# Side-chain swaps in a minibinder against a DsrE family protein

The target is a DsrE family protein from Pseudomonadota.

Target sequence: MRFFLATILTVSLPAFALAGPADFKTGPIIDGFGPVATVAEAQTLPETAHFKVAFDTAKGSDGDALNRTLESAARFINMHGAAGVKSGNIDVAVVIHGGAAFDLLSTEAHKARRDGADNPNIVLIDALTDAGVHIMLCGQTAAYRDITKAELLPHVEMALSAMTAHAQLQQSGYTLNPF

Starting binder sequence: MTEEEEKYIKEMRKRADDLVDEFDKAIMDPEKREEIREKFLALLLEIALKAEELDSEDLYQRYLEVQKDYYDSFFIH

The predicted pose of the binder on its target:
């Protein structure tokens, strides 16, 4: 192994490396997922802060990695919980379509469709739905890919379409968060 | 399939994956999304033409699989 790495680590990044990724922690609402940092210099949120946000993705997990958008939902919840927002004031929805649909499958259905592979997202999805997140599959995607509701994880919702889900969310005051 | 064809289709699927990622990121930009749809259709045509050039039934089946696996990401909502 080249030793130039040790020199670079000691000189160019010492302050940020010591404070940076190590300061990201999971919780306080979603344990084990959604790592966030405390930002002491951030603007204070009002006591009455209430967030209604929708996320959207067609991009499925790569291999055994977690779905990036489901991680973002967990981070949003933890970030605002850590900032003092009450959990009842953090309303999150995630609209799933395209190849991301397979991330919502039960163990049995995922193995049947993915050469025996486990779904890496099961524990994360369970934690998100337990925290009140609406995870919705586009029903047009489901029809296209021959996915039935019985093949989905518990509490995953089947929407008529992604367009329908977003329209209903927006009419209920959800804002689209593009992250 | 030949090793060359396997490498080729792996590269084409990587490009399709990148287009899905770009499409997600363009959720607030309908003009960009339409450009990405056209790039995907061009990618499908490119694979189909390669399969015809090589007279490869195996590569033609991979083309049909790429269409099946990615089409709804861009066109079905």
């Amino acid at each position: 192994m080249r030793f130039f790495l040790a020199t670079i680590l000691t000189v160019s990044l010492p302050a940020f490396a010591l404070a940076g990724p190590a300061d990201f922690k999971t919780g306080p609402i979603i344990d084990g997922f959604g790592p966030v940092a405390t930002v002491a210099e951030a603007q204070t949120l009002p006591e009455t802060a209430h967030f209604k946000v929708a996320f959207d993705t067609a991009k499925g997990s790569d291999g055994d990695a977690l779905n990036r958008t489901l991680e973002s939902a967990a981070r949003f919840i933890n970030m605002h919980g850590a900032a003092g927002v009450k959990s009842g004031n953090i309303d999150v929805a995630v609209v799933i379509h395209g190849g991301a649909a397979f991330d919502l499958l039960s163990t049995e259905a995922h193995k049947a469709r993915r050469d025996g592979a486990d779904n890496p997202n099961i524990v994360l999805i369970d934690a998100l739905t337990d925290a009140g997140v609406h995870i919705m599959l586009c029903g047009q995607t489901a029809a296209y890919r021959d996915i039935t509701k019985a093949e989905l994880l518990p509490h995953v919702e089947m929407a008529l379409s992604a367009m329908t889900a977003h329209a209903q969310l927006q009419q209920s005051g959800y804002t689209l968060n593009p992250f | 399939m030949t090793e060359e064809e396997e490498k080729y289709i792996k590269e084409m699927r990587k490009r399709a994956d990148d287009l899905v990622d770009e499409f997600d990121k363009a959720i607030m930009d309908p003009e960009k999304r339409e450009e990405i749809r056209e790039k995907f259709l061009a990618l499908l045509l490119e694979i189909a033409l390669k399969a015809e050039e090589l007279d490869s039934e195996d590569l033609y089946q991979r083309y049909l699989e790429v269409q099946k696996d990615y089409y709804d990401s861009f066109f079905i909502h």

Every structure and every effect on binding described here is computed rather than measured.

1. Here's what Asp17Tyr does to this binder: it raises predicted affinity. Asp17, in helix 1, only grazes the target's Lys59, whereas tyrosine lies against that lysine and hydrogen-bonds to the backbone of target Gly60. The binder's Asp21 also gains packing and a salt bridge with Lys59. The ring probably gives the long, flexible lysine a surface to rest on. This variant becomes the parent sequence, on which further swaps are made.

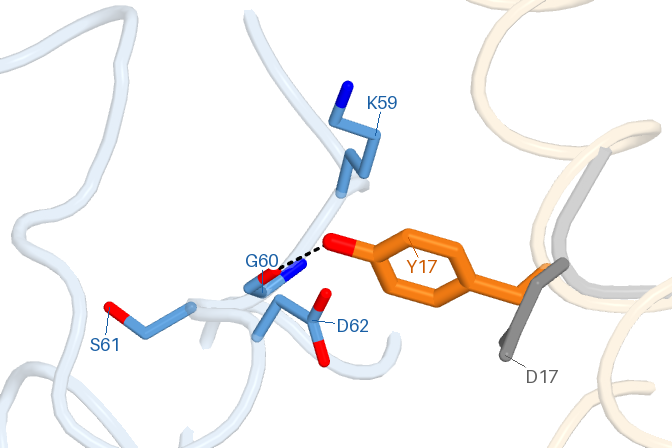
Asp17Tyr, with the old side chain in gray, the new one in orange, and target Lys59, Gly60, Ser61 and Asp62 in blue. These views use one predicted model apiece and draw its polar contacts as dashes; only those that persist from model to model count as bonds in the text.

2. A quick look at His77Tyr: it seems to help binding in the prediction. Both versions of the binder's C-terminal residue make backbone-to-backbone hydrogen bonds with target Ala162 and Met163. These bonds do not involve the side chain, so the contacts leave the gain unexplained. The parent sequence now carries Asp17Tyr+His77Tyr.

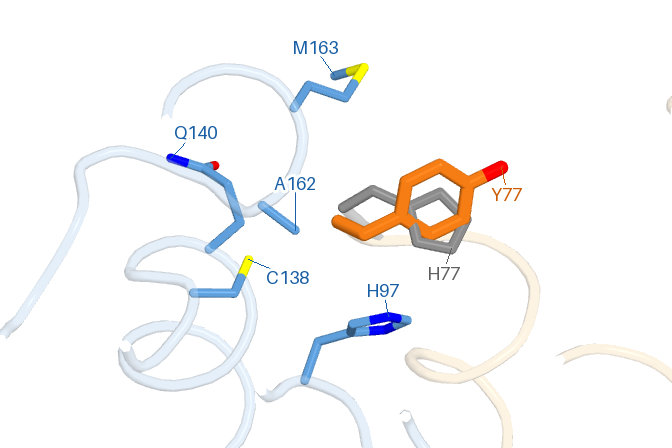
His77Tyr with target His97, Cys138, Gln140, Ala162 and Met163.

3. The predicted binding verdict on Thr2Ser is that it holds about steady. Position 2 lies in the loop at the binder's N-terminus, where neither threonine nor serine keeps any lasting contact with the target. Losing a methyl group away from the interface would be expected to matter little. The parent sequence keeps Thr2.

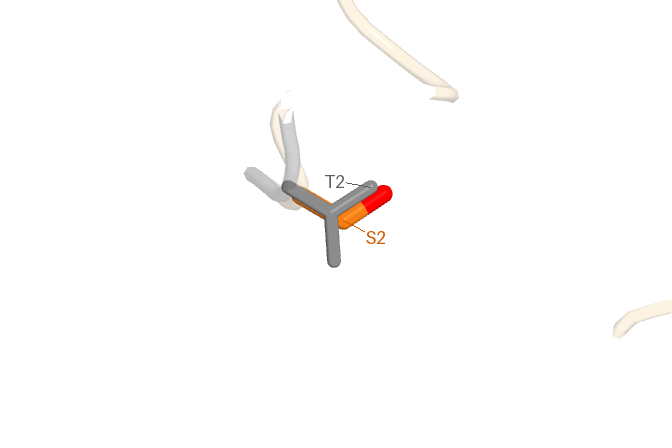
Thr2Ser, with no target residue near enough to be drawn.

4. The Tyr70Ile variant is predicted to be a far weaker binder than the parent sequence. Tyr70, in helix 3, only brushes target Arg145, and isoleucine has no stable target contact. Elsewhere, binder Tyr17 loses its hold on target Lys59 and Gly60, and binder Tyr71 stops packing against target Tyr144. Such scattered losses suggest that Tyr70 helps position the binder's helices. The swap is dropped.

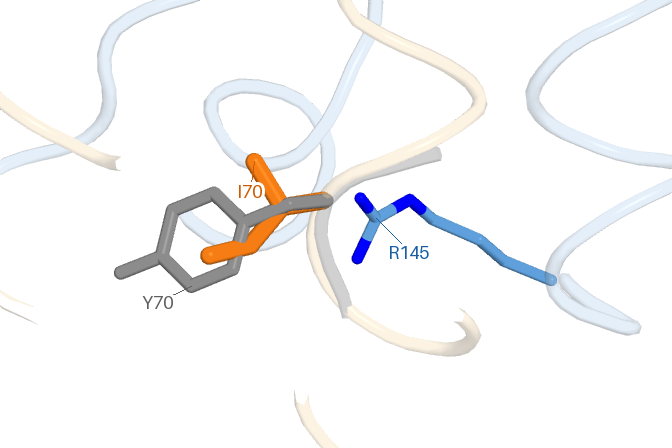
Tyr70Ile beside target Arg145.

5. Tyr17Gln greatly weakens predicted binding. In the parent sequence, Tyr17 rests against target Lys59 and Asp62 and hydrogen-bonds to the Gly60 backbone. Glutamine retains only a glancing contact with Lys59. Its amide can form hydrogen bonds in principle, but it apparently cannot replace a broad, rigid ring against this target loop. Tyr17 stays.

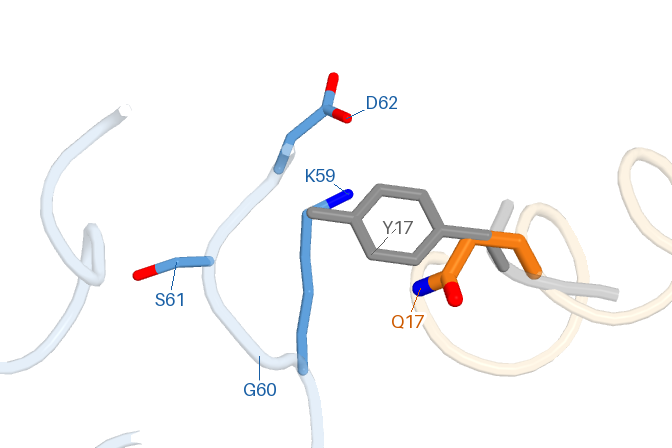
Tyr17Gln with target Lys59, Gly60, Ser61 and Asp62.

6. Here's what Met28Leu does: it leaves computed affinity about the same. Met28 sits in a binder loop and leans on target Leu176. Leucine keeps that contact and also reaches target Pro178, with no clear benefit. The two side chains are hydrophobic and similar in size, which probably makes them interchangeable on this nonpolar patch. The parent sequence retains methionine.

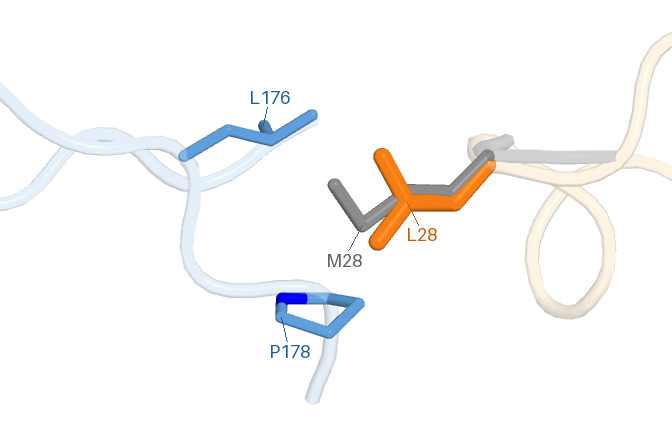
Met28Leu next to target Leu176 and Pro178.

7. A quick look at Lys68Arg: it seems neutral for predicted binding. This helix 3 residue hydrogen-bonds to target Tyr144 through its own backbone, and arginine preserves both that bond and the positive charge. The binder shifts its position on the target but gains no advantage, so the swap is not carried forward.

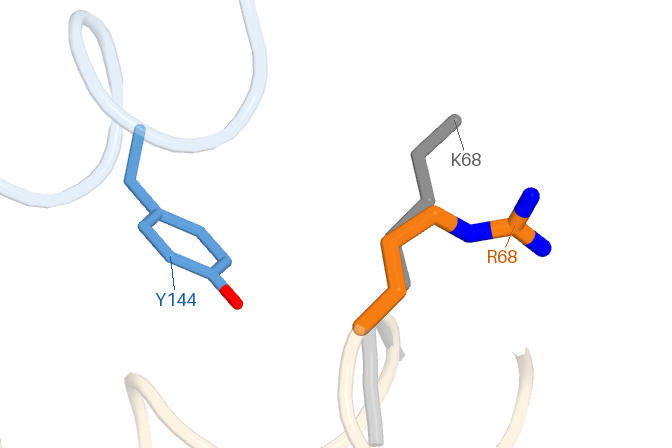
Lys68Arg beside target Tyr144.

8. For Tyr17Asp, the verdict is that predicted binding worsens. Restoring the starting residue removes the packing against target Lys59 and Asp62 and the hydrogen bond to Gly60, leaving a faint touch on Lys59. Binder Asp21 also loses its packing and salt bridge with that lysine. This mirrors variant 1 and supports keeping the ring, though the contacts do not explain why aspartate costs less than glutamine.

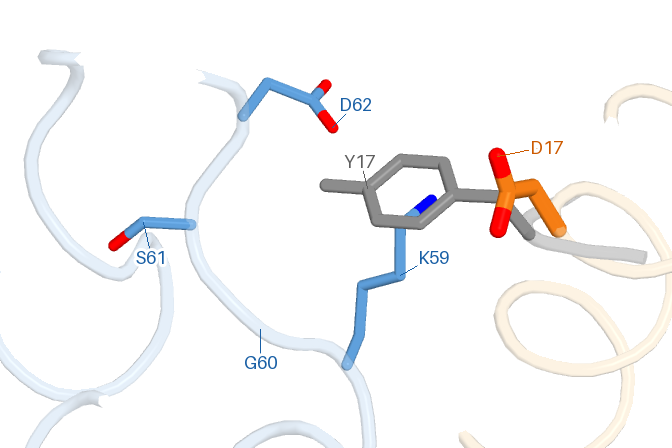
Tyr17Asp with the target stretch from Lys59 to Asp62.

9. The Ser73Ala variant is about level with the parent sequence in modelled binding. Ser73, in helix 3, hydrogen-bonds to the backbone of target Gly99. Alanine gives up that bond and lightly touches target Ala58, His97 and Gly98, while binder Tyr77 gains packing against His97. Either the hydroxyl contributes little or the new contacts offset its loss. Serine remains in the parent sequence.

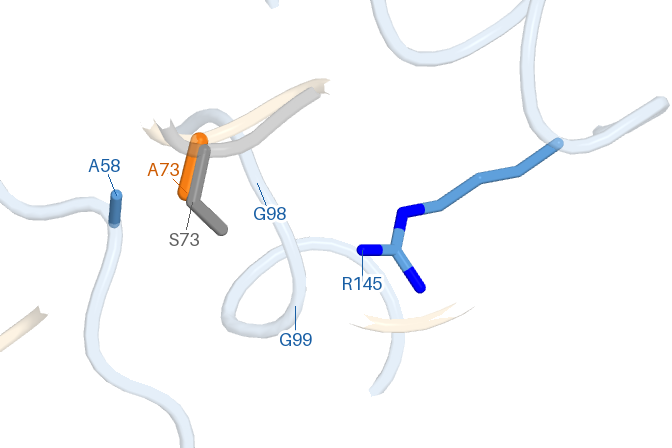
Ser73Ala among target Ala58, Gly98, Gly99 and Arg145.

10. Asp24Glu sharply weakens predicted binding. Asp24, in helix 1, packs against target Thr57 and hydrogen-bonds to it and to the Ala58 backbone, despite the like charge of target Asp56 nearby. Glutamate keeps the packing and bonds and adds a bond to the target's Lys59 backbone, but binder Ile27 loses its packing against target Asp56 and Pro178. The extra methylene may push the neighboring binder loop out of place, costing more than a hydrogen bond repays. Asp24 is kept.

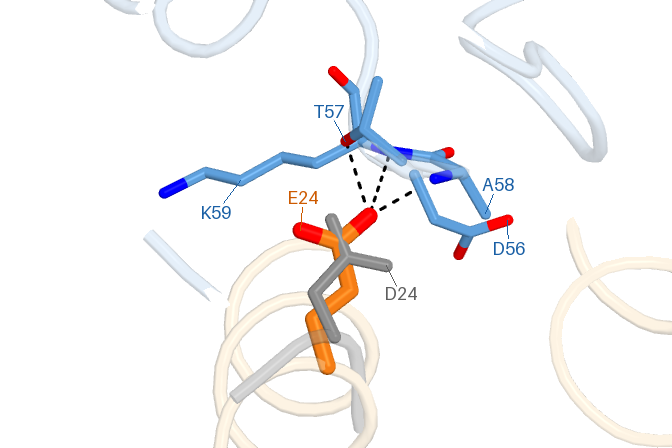
Asp24Glu with target Asp56, Thr57, Ala58 and Lys59.

11. Here's what Met28Trp does to the binder: it lowers expected affinity. Tryptophan lies against target Leu176, as methionine does, and finds no additional partner. The contacts show no clear cause for the loss, but since leucine is tolerated, the large, rigid indole may simply fit this patch less well. The swap is set aside.

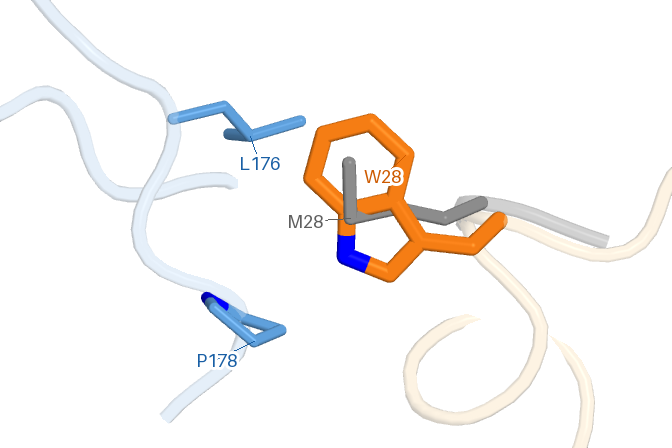
Met28Trp next to target Leu176 and Pro178.

12. A quick look at Tyr70Arg: it seems to hurt predicted binding badly. Tyrosine only skims target Arg145, and arginine makes similarly marginal contact with Arg145 and Gly99. Repulsion between the arginines could contribute, but it cannot explain the loss with uncharged isoleucine. An inference that fits both variants is that the tyrosine supports the binder's own shape. The parent sequence keeps Tyr70.

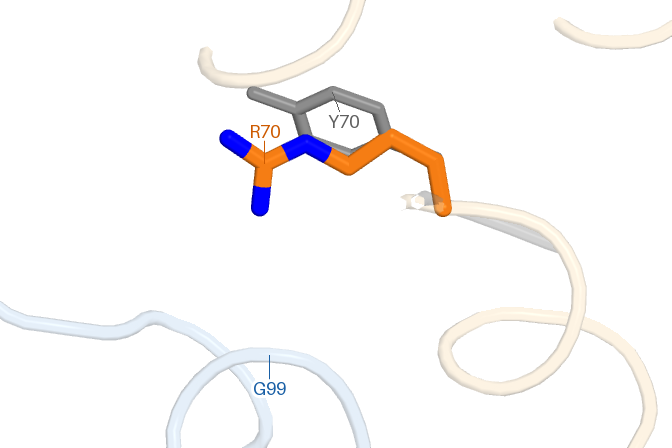
Tyr70Arg near target Gly99.

13. The verdict on Asp72Tyr is much worse modelled binding. Asp72, in helix 3, sits against target Tyr144 and forms a salt bridge with Arg145. Tyrosine spreads over target Gly98, Gly99, Thr141, Tyr144 and Arg145, trading the salt bridge for a hydrogen bond. Meanwhile, binder Lys68 and Asp69 lose their backbone hydrogen bonds to Tyr144 and Arg145 respectively, binder Tyr71 loses its packing against Tyr144, and Lys68 ends up near the like-charged Arg145. The ring appears to win its contacts at its neighbors' expense, and Asp72 stays.

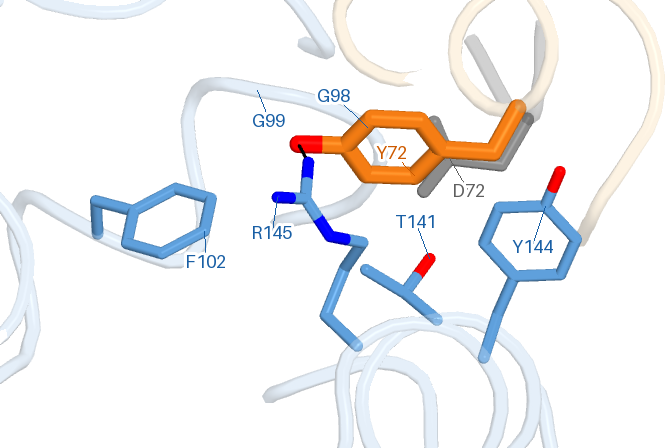
Asp72Tyr among target Gly98, Gly99, Phe102, Thr141, Tyr144 and Arg145.

14. The Asp24Val variant is computed to bind far more weakly than the parent sequence. Valine fits against target Thr57 and Ala58 and removes the charge conflict with target Asp56, but its side chain cannot make aspartate's hydrogen bonds. Together with the glutamate variant, this suggests that the site needs both hydrogen bonding and a short reach. The swap is discarded.

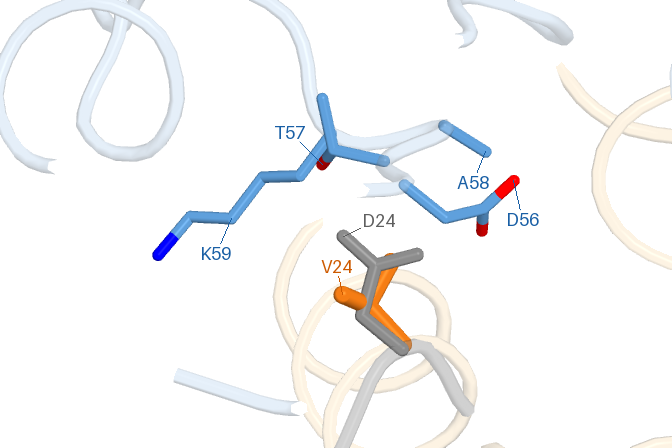
Asp24Val with the target stretch from Asp56 to Lys59.

15. Met28Ile has essentially no effect on predicted binding. Isoleucine, which branches close to the backbone, only grazes target Leu176 where methionine packs against it, and binder Tyr77 picks up packing with target His97. Close contact at position 28 may be dispensable, or the gain elsewhere may compensate. The parent sequence is unchanged.

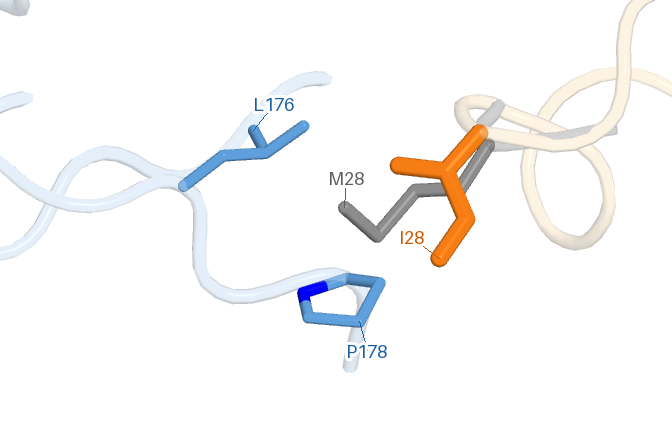
Met28Ile beside target Leu176 and Pro178.

16. Here's what Tyr71Asn does: it lowers predicted affinity steeply. Tyr71, in helix 3, lies against target Tyr144, which the shorter, polar asparagine hardly reaches. Two aromatic side chains can bury a substantial surface between them, and losing that surface is the likely cost. Tyr71 is retained.

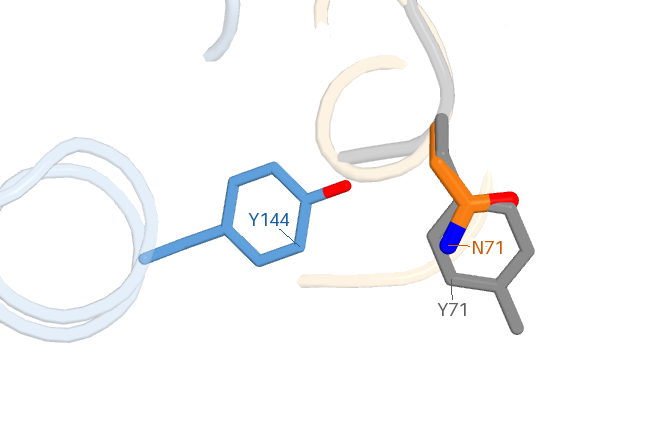
Tyr71Asn next to target Tyr144.

17. A quick look at Ser73Trp: it seems very damaging to predicted binding. Serine hydrogen-bonds to the target's Gly99 backbone, but with tryptophan the binder cannot be placed reliably on the target, so there are no new contacts to interpret. Because alanine is tolerated, a lack of room for the bulky ring is a reasonable guess. The swap is not adopted.

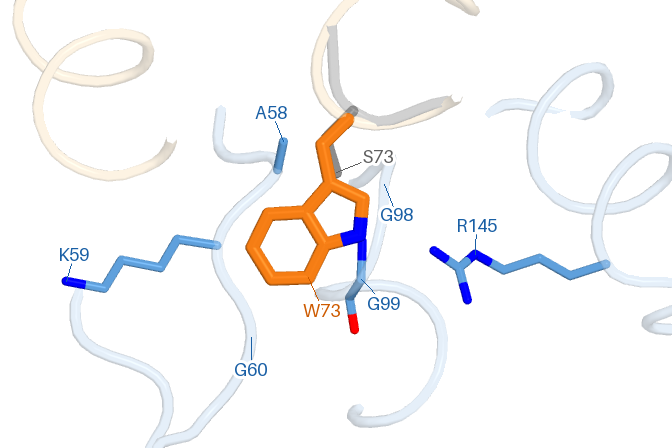
Ser73Trp with target Ala58, Lys59, Gly60, Gly98, Gly99 and Arg145.

The best design overall is Asp17Tyr+His77Tyr. It is predicted to bind far better than the starting binder, and its interface is modelled with confidence.

Final binder sequence: MTEEEEKYIKEMRKRAYDLVDEFDKAIMDPEKREEIREKFLALLLEIALKAEELDSEDLYQRYLEVQKDYYDSFFIY

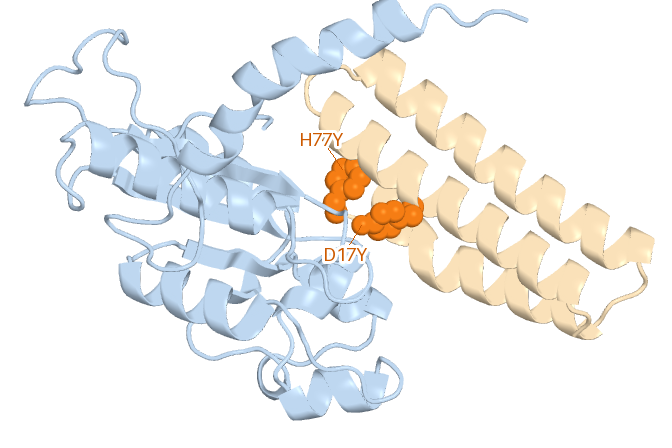
The whole final complex, with the target in pale blue, the binder in pale orange, and the side chains from Asp17Tyr+His77Tyr as orange spheres.

The predictions favor a binder that holds two main regions of this target. Against target Thr57 to Asp62, helix 1 does best with tyrosine at position 17, offering a ring for packing and a hydrogen bond to the target backbone. Binder Val20 and Asp21, neither varied here, add packing and a salt bridge around target Lys59. Position 24 favors the short, hydrogen-bonding aspartate over a longer acid or a nonpolar side chain, even with target Asp56 nearby.

Against target Tyr144 and Arg145, the predictions favor an aromatic ring at binder position 71 and a small acid at 72, alongside backbone hydrogen bonds from 68 and 69. Tyrosine is also preferred at 70 and 77, although direct contacts explain neither preference. Binder Ile27 and position 28 cover the target's Leu176 and Pro178 patch, with a medium-sized hydrophobic residue sufficient at 28, while position 73 suits a small residue such as serine or alanine. The changes to avoid are removing the rings at 17, 70 or 71, altering the length or polarity of Asp24, and introducing bulky aromatics at 28, 72 or 73.